Engineer: The site on this Saccharothrix acyl carrier protein mixes exposed hydrocarbon with acidic side chains. How does a minibinder cover the greasy parts while accommodating the charges beside them?

Analyst: We can follow that through mutations, each judged against the parent sequence, meaning the best design so far. All the structures and outcomes are model predictions, untested by experiment.

Engineer: The target is: MSVEIVNAISTVIRELIPEYEGDIDLSSNFEEMGVDSLSRVDLVVALEREFSVTIPDSVLAELTTVGDLVAFVESAETAGSVAR

The starting binder is: SSKFREIFDKLAEENPAEFLSFAKFLKKNRDLEGLSEEEKFREVDEAFEEYLEQESDEESIEKLEKMREKFRKLKDEELQ

In silico complex, binder last:
């Protein structure tokens, strides 16, 4: 579950910021990777579609690291009881 | 970084939650990939109109209208 989410995040970030060549892991900071306001929205929208979750705008404004996003998506999936 | 992204960063600075709400609407309802800058500005302005038509909360409407005016002002400055 977490691996799938991290992989999805990494894939989207590589697409959004092709010039970023560093590692992407749970401690990775969005600002340091160059994920600006619109890129963060693109990332969230992609994850909402892939995992069938809703990420509230208040949560989106507070996300700082990849790990923050992974934790929220995991929590939202568990609450939703979606088939796997 | 494009002029378009710089404008949106400034909008997000003023009203983060409202910007993110509008930006999610924009991304879900419009595909801006491959459009010229002029086309992107037009699509975003139309998205503002659509979003405002759906919104009924007076406080949210006021904030979104101010954001749309700032978007138009910054757009005019970038196109000079």
């Amino acid at each position: 579950m977490s691996v799938e989410i991290v992989n999805a995040i990494s894939t989207v970030i590589r697409e959004l910021i092709p010039e970023y060549e560093g590692d992407i892991d749970l401690s990775s900071n969005f600002e340091e990777m160059g994920v600006d306001s619109l890129s963060r929205v693109d990332l969230v929208v992609a994850l909402e579609r892939e995992f069938s979750v809703t990420i509230p705008d208040s949560v989106l404004a507070e996300l700082t690291t990849v790990g923050d996003l992974v934790a929220f998506v995991e929590s939202a999936e568990t609450a939703g009881s979606v088939a796997r | 970084s494009s002029k378009f992204r710089e404008i949106f960063d400034k909008l997000a600075e003023e009203n983060p939650a409202e910007f993110l709400s509008f930006a999610k609407f924009l991304k879900k309802n419009r595909d801006l990939e491959g459009l010229s800058e002029e086309e992107k500005f037009r699509e975003v302005d139309e998205a503002f109109e659509e979003y405002l038509e759906q919104e009924s909360d007076e406080e949210s409407i006021e904030k979104l209208e101010k954001m749309r005016e700032k978007f138009r002002k910054l757009k005019d400055e970038e196109l000079q």

What happens with Arg5 to Phe, in the binder's first helix?

Analyst: The calculation disfavors it. Arg5 forms a salt bridge with target Asp36 and a hydrogen bond to target Ser39. Phenylalanine can supply neither, and the variant has no reliable docked arrangement, so its new contacts are unknown.

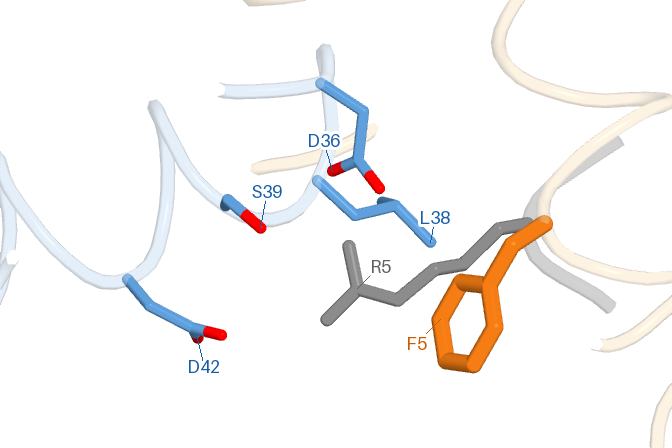
Arg5 to Phe near target Asp36, Leu38 and Ser39, with the old side chain gray, the new one orange and target residues blue. The close-ups each come from a single predicted structure, whose polar contacts are dashed; the description keeps to bonds found in a majority of the models.

Engineer: And Ala23 to Ser, in the second helix?

Analyst: The modelled interface is essentially unchanged. Serine rests against target Val41 as alanine does, so a small hydroxyl seems acceptable beside that hydrocarbon. Nearby packing shifts, with binder Phe19 reaching target Val41 and Leu60 while binder Leu20 leaves target Ala61. The parent sequence stays.

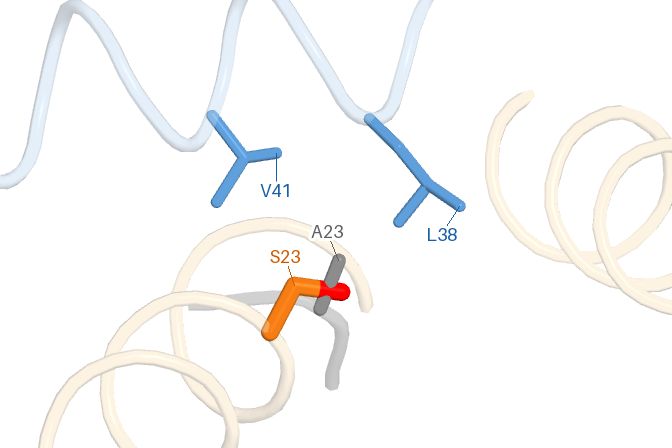
Ala23 to Ser beside target Leu38 and Val41.

Engineer: What about Phe8 to Met, in the first helix?

Analyst: It is neither favored nor disfavored. Both side chains pack against target Leu38, suggesting that a flexible hydrophobic chain can replace the ring. Binder Phe19 also reaches that leucine, while binder Lys28 loses target Val45 and Glu48. The mutation is not kept.

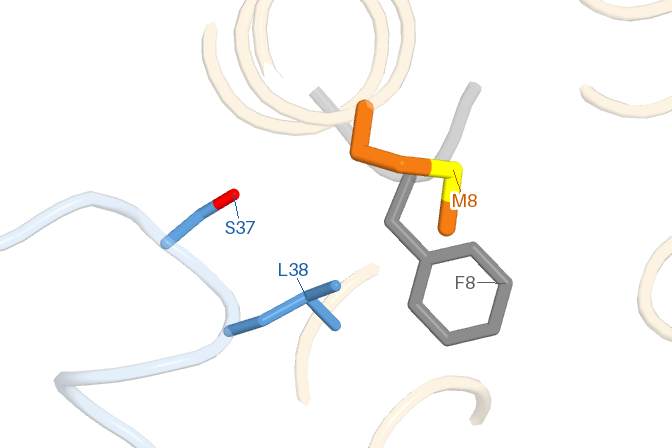
Phe8 to Met next to target Ser37 and Leu38.

Engineer: Suppose the second helix takes Leu20 to Met with Ser21 to Asn.

Analyst: The calculation rates that about level with the parent sequence, which remains. Leu20 lies against target Leu60 and Ala61, whereas methionine meets Val41 and Leu60, exchanging one nonpolar partner for another. Ser21 hydrogen-bonds to target Asp57, which asparagine only grazes.

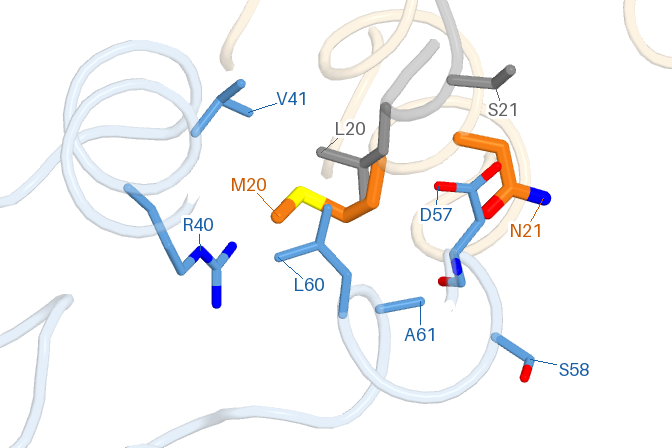
Leu20 to Met and Ser21 to Asn, with target Val41, Asp57, Leu60 and Ala61.

Engineer: How about Phe4 to Leu in the first helix, with Lys28 to Ala in the second?

Analyst: The modelled interface holds steady, and neither mutation is adopted. Phe4 loses its packing on target Leu38, and Lys28 gives up target Val45 and a salt bridge to Glu48. Neither replacement makes a lasting contact. Those interactions look dispensable, although binder Arg5 now leans on target Leu38 and may compensate.

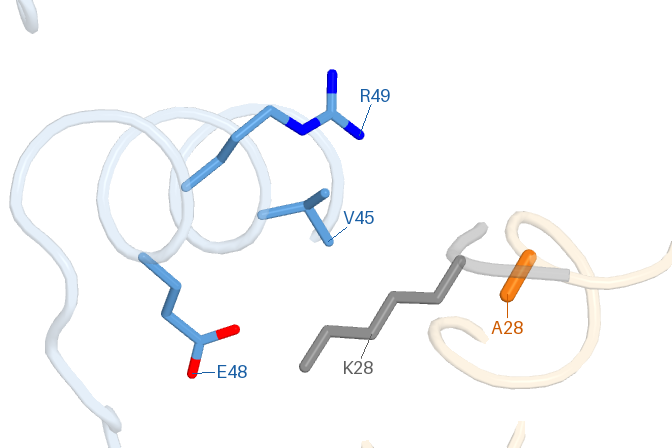
Lys28 to Ala near target Val45, Glu48 and Arg49.

Engineer: What does Leu20 to Phe do?

Analyst: The modelled interface improves. Phenylalanine keeps leucine's contacts with target Leu60 and Ala61 and extends to Arg40 and Val41. Binder Arg5 also gains packing on target Leu38. The broad, rigid ring probably covers this largely nonpolar patch more fully than leucine or methionine can. This variant becomes the parent sequence.

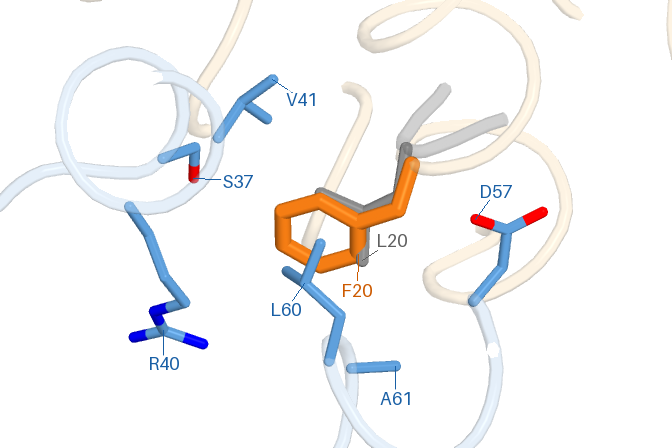
Leu20 to Phe among target Arg40, Val41, Leu60 and Ala61.

Engineer: On that background, how does Phe4 to Leu fare with Ala23 to Leu?

Analyst: The calculation has no real preference, so the parent sequence stands. Leu23 adds target Leu38 to alanine's contact with Val41, but Leu4 falls away from that same leucine, as does binder Phe8. Other contacts rearrange too, including binder Phe19 leaving target Ser37. The packing appears redistributed without net gain.

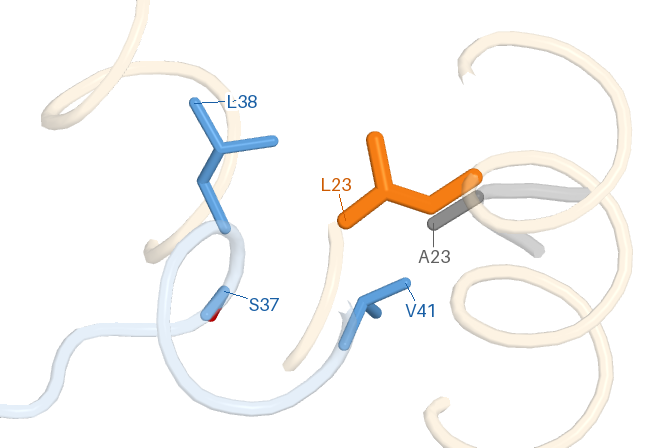
Ala23 to Leu beside target Ser37, Leu38 and Val41.

Engineer: Take Phe19 to Gly and Lys24 to Phe, both in the second helix.

Analyst: That pair is strongly disfavored, and no dependable complex emerges. In the parent sequence, Phe19 packs against target Ser37, while Lys24 forms salt bridges with target Glu48 and Asp57 and hydrogen-bonds to the backbone of Ile55. Glycine removes the ring and may loosen the helix, and phenylalanine offers those acids no charge. Either mutation could be responsible.

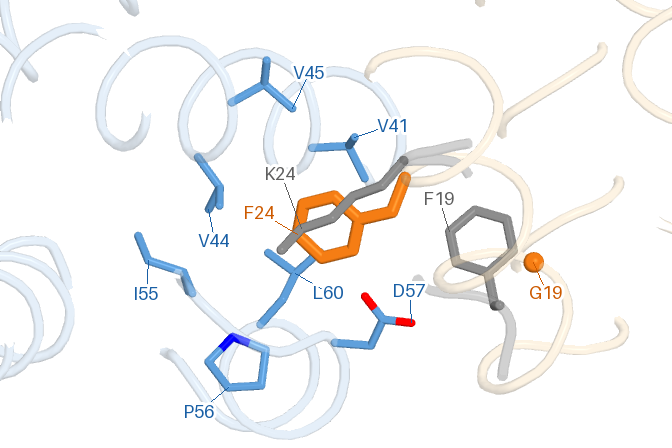
Lys24 to Phe and Phe19 to Gly, with target Val44, Ile55 and Asp57 among the residues drawn.

Engineer: What about Ser21 to Ala alone?

Analyst: It makes no appreciable difference to the calculation and is not carried forward. Alanine still touches target Asp57 but cannot make serine's hydrogen bond. That bond seems to contribute little, perhaps because water can satisfy the carboxylate equally well.

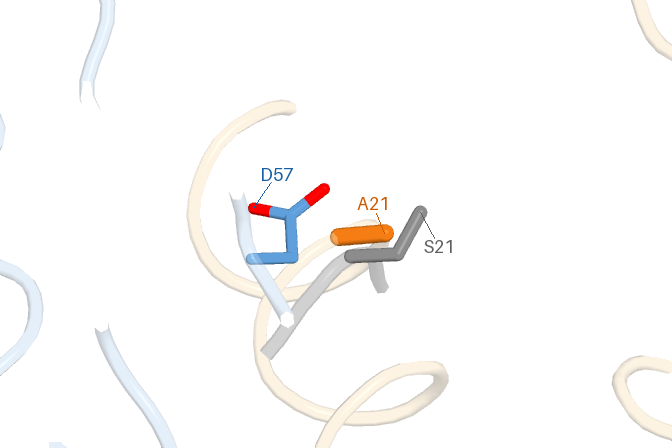
Ser21 to Ala beside target Asp57.

Engineer: And Arg5 to Tyr together with Ala23 to Leu?

Analyst: The modelled interface deteriorates sharply. Tyr5 retains packing on target Leu38 but loses arginine's salt bridge to Asp36 and hydrogen bond to Ser39. Leu23 spreads from target Val41 onto Ser37 and Leu38, while binder Phe4 leaves Leu38 and binder Lys28 loses its salt bridge. Since Leu23 is tolerated in another pairing and Phe5 is disfavored alone, the ring at position 5 is the likelier cause.

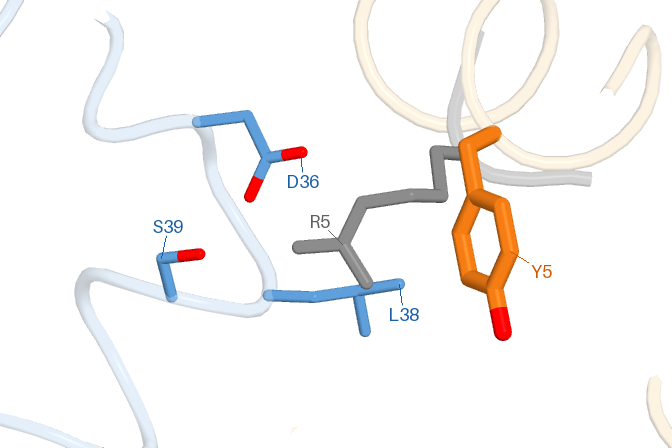
Arg5 to Tyr near target Asp36, Leu38 and Ser39.

Engineer: What comes of Ala17 to Tyr with Lys27 to Glu, along the second helix?

Analyst: The result is roughly neutral, leaving the parent sequence in place. Where alanine hardly reaches the target, Tyr17 packs on its Ser58 and Ala61 and hydrogen-bonds to its Glu62. Glu27 keeps contact with target Val41 and adds Val45. The reversed charge turns lysine's salt bridge with target Asp42 into a likely repulsion, but finds a new partner in target Arg49. Gains and losses may cancel.

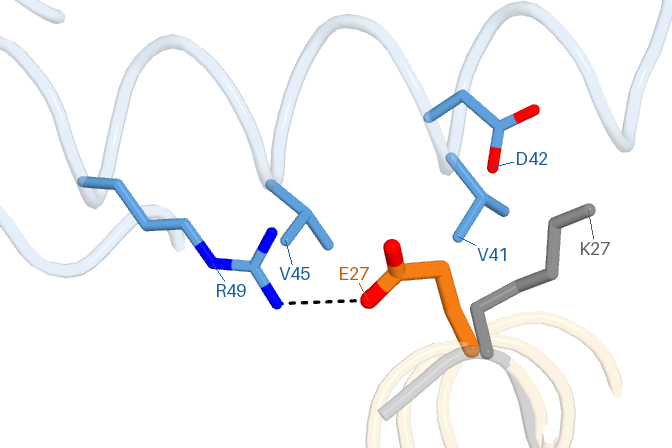
Lys27 to Glu among target Val41, Asp42, Val45 and Arg49.

Engineer: Does Ser60 to Ala, in the binder's fourth helix, matter?

Analyst: The modelled interface is about the same. Neither side chain has a persistent contact with the target, so there is little to gain or lose. Serine stays.

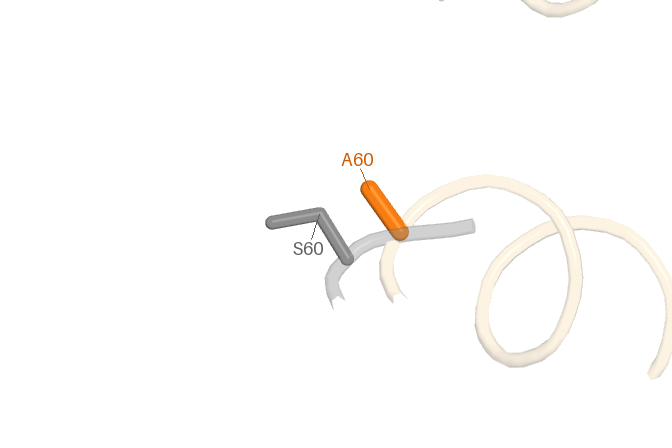
Ser60 to Ala in the binder, with no target residue near enough to draw.

Engineer: How does Lys27 to Phe compare?

Analyst: This variant is disfavored by the calculation. The ring packs on target Leu38 and Val41 but gives up the salt bridge to Asp42. Binder Ser21 and Lys28 also lose their polar links to target Asp57 and Glu48, respectively. Lysine and glutamate each find an opposite charge from this position, so phenylalanine's inability to do so may explain the decline.

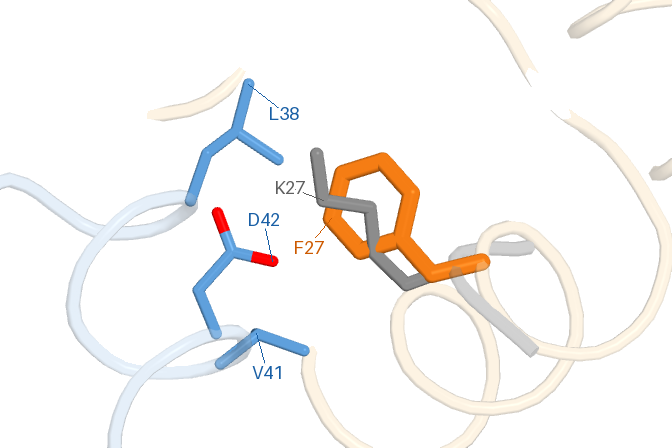
Lys27 to Phe near target Leu38, Val41 and Asp42.

Engineer: What if Phe8 to Met is combined with Lys24 to Arg?

Analyst: The calculation favors the pair, and both enter the parent sequence. Met8 packs on target Leu38 as phenylalanine does. Arg24 keeps lysine's links to target Glu48, Asp57 and the Ile55 backbone. Elsewhere, binder Phe20 gains target Asp57 and binder Lys27 gains target Leu38, while binder Ser21, Ala23 and Lys28 lose contacts.

The contacts alone don't explain the gain. Arginine's broad guanidinium group may span its partners better, and Met8 alone is neutral in the starting design, but no variant isolates Arg24.

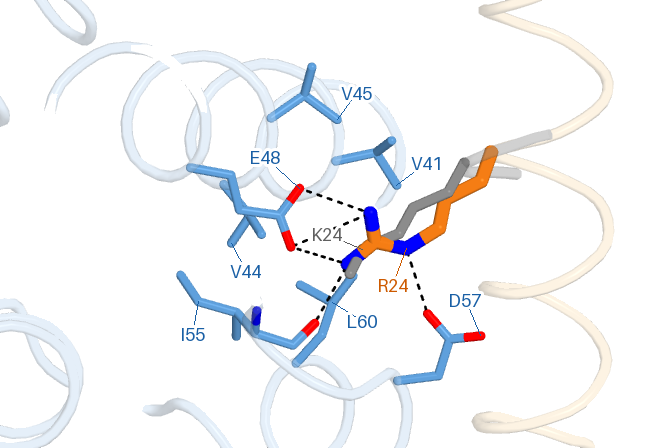
Lys24 to Arg among target Glu48, Ile55 and Asp57.

Engineer: And Ala17 to Leu with Ser21 to Ala?

Analyst: With these the modelled interface improves, and both are carried forward. Ala17 only brushes target Asp57, whereas leucine packs against it and Ser58. Position 21 barely meets that aspartate with either side chain. Leucine's added coverage is a plausible reason, given that Ala21 alone is neutral on an earlier background, though alanine might also help by stabilizing the helix.

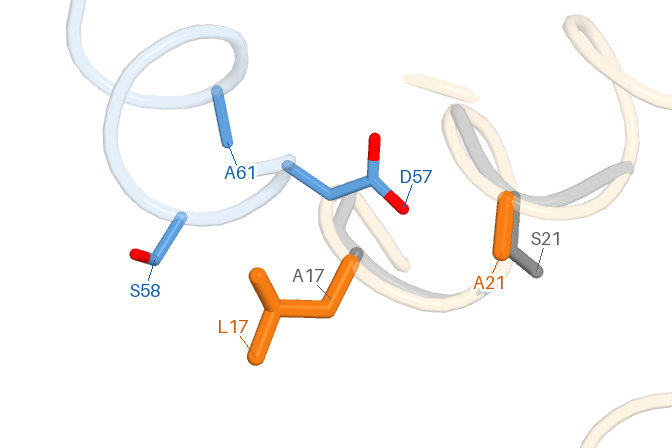
Ala17 to Leu and Ser21 to Ala, with target Asp57, Ser58 and Ala61.

Engineer: What happens with Phe19 to Pro and Arg24 to Lys?

Analyst: The calculation disfavors them heavily and yields no trustworthy placement of the binder. Phe19's packing on target Ser37 and Arg24's polar network therefore have no counterparts to compare. Lysine serves that network in earlier designs, so suspicion falls mainly on proline, which removes the ring and lacks the backbone NH that helical hydrogen bonding uses.

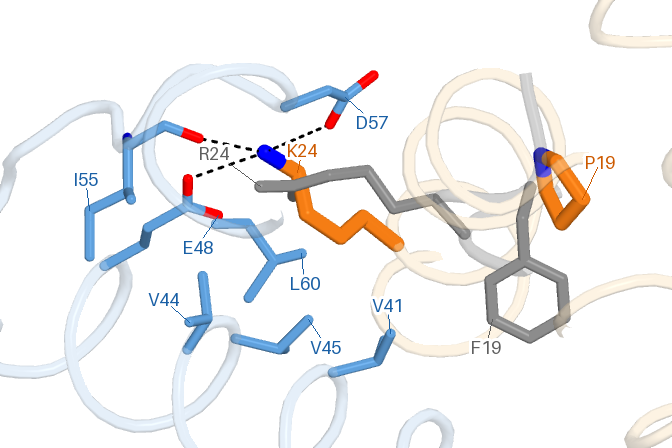
Arg24 to Lys and Phe19 to Pro, with target Glu48, Ile55 and Asp57.

Engineer: How about Phe4 to Val with Arg5 to Ser?

Analyst: The modelled interface neither improves nor deteriorates appreciably, so the parent sequence is retained. Val4 loses phenylalanine's contact with target Leu38. Ser5 drops arginine's contacts with target Leu38 and Ser39, and replaces the Asp36 salt bridge with a hydrogen bond. Positive charge thus seems optional here. Arginine and serine both engage that aspartate, which may be what separates them from the aromatic replacements.

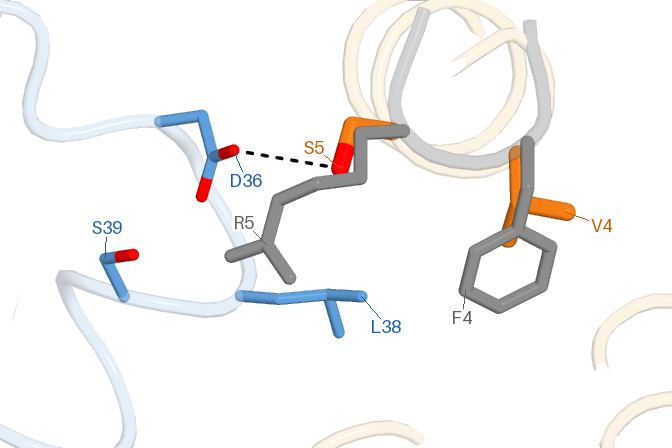
Arg5 to Ser and Phe4 to Val, with target Asp36, Leu38 and Ser39.

Engineer: Which design comes out best overall?

Analyst: The one carrying Phe8 to Met, Ala17 to Leu, Leu20 to Phe, Ser21 to Ala and Lys24 to Arg. The calculation strongly favors it over the start, and its interface is confidently predicted.

Its sequence is: SSKFREIMDKLAEENPLEFFAFARFLKKNRDLEGLSEEEKFREVDEAFEEYLEQESDEESIEKLEKMREKFRKLKDEELQ

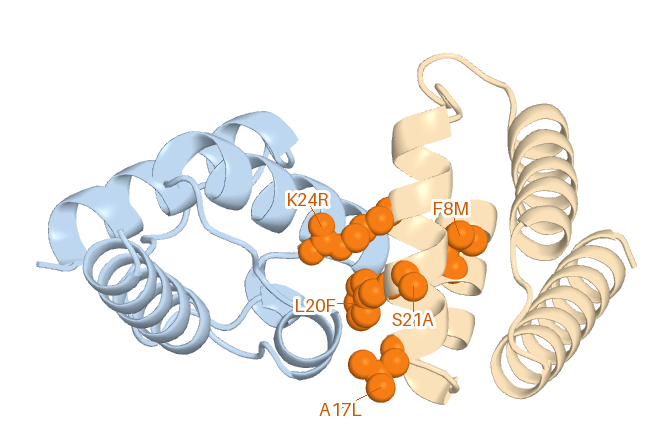
The final complex, with the target pale blue, the binder pale orange and side chains that differ from the start as orange spheres.

Engineer: So what does this target want from a binder?

Analyst: The predictions favor a hydrophobic center with polar partners around it. On the binder's second helix, that means phenylalanine at position 20 over target Val41, Leu60 and Ala61, and a positive side chain at 24, probably best as arginine, linking target Glu48, Asp57 and the Ile55 backbone. Leucine at 17 appears to extend coverage to target Ser58. Position 27 seems to prefer a charge that can pair with target Asp42 or Arg49.

On the first helix, methionine or phenylalanine at 8 covers target Leu38, and position 5 suits a polar group that engages target Asp36. Binder positions 4, 21, 23 and 28 are more forgiving.

The predictions argue against aromatic rings at binder positions 5 and 27. Glycine or proline in place of binder Phe19, and phenylalanine at 24, also look best avoided, although that evidence comes only from paired mutations.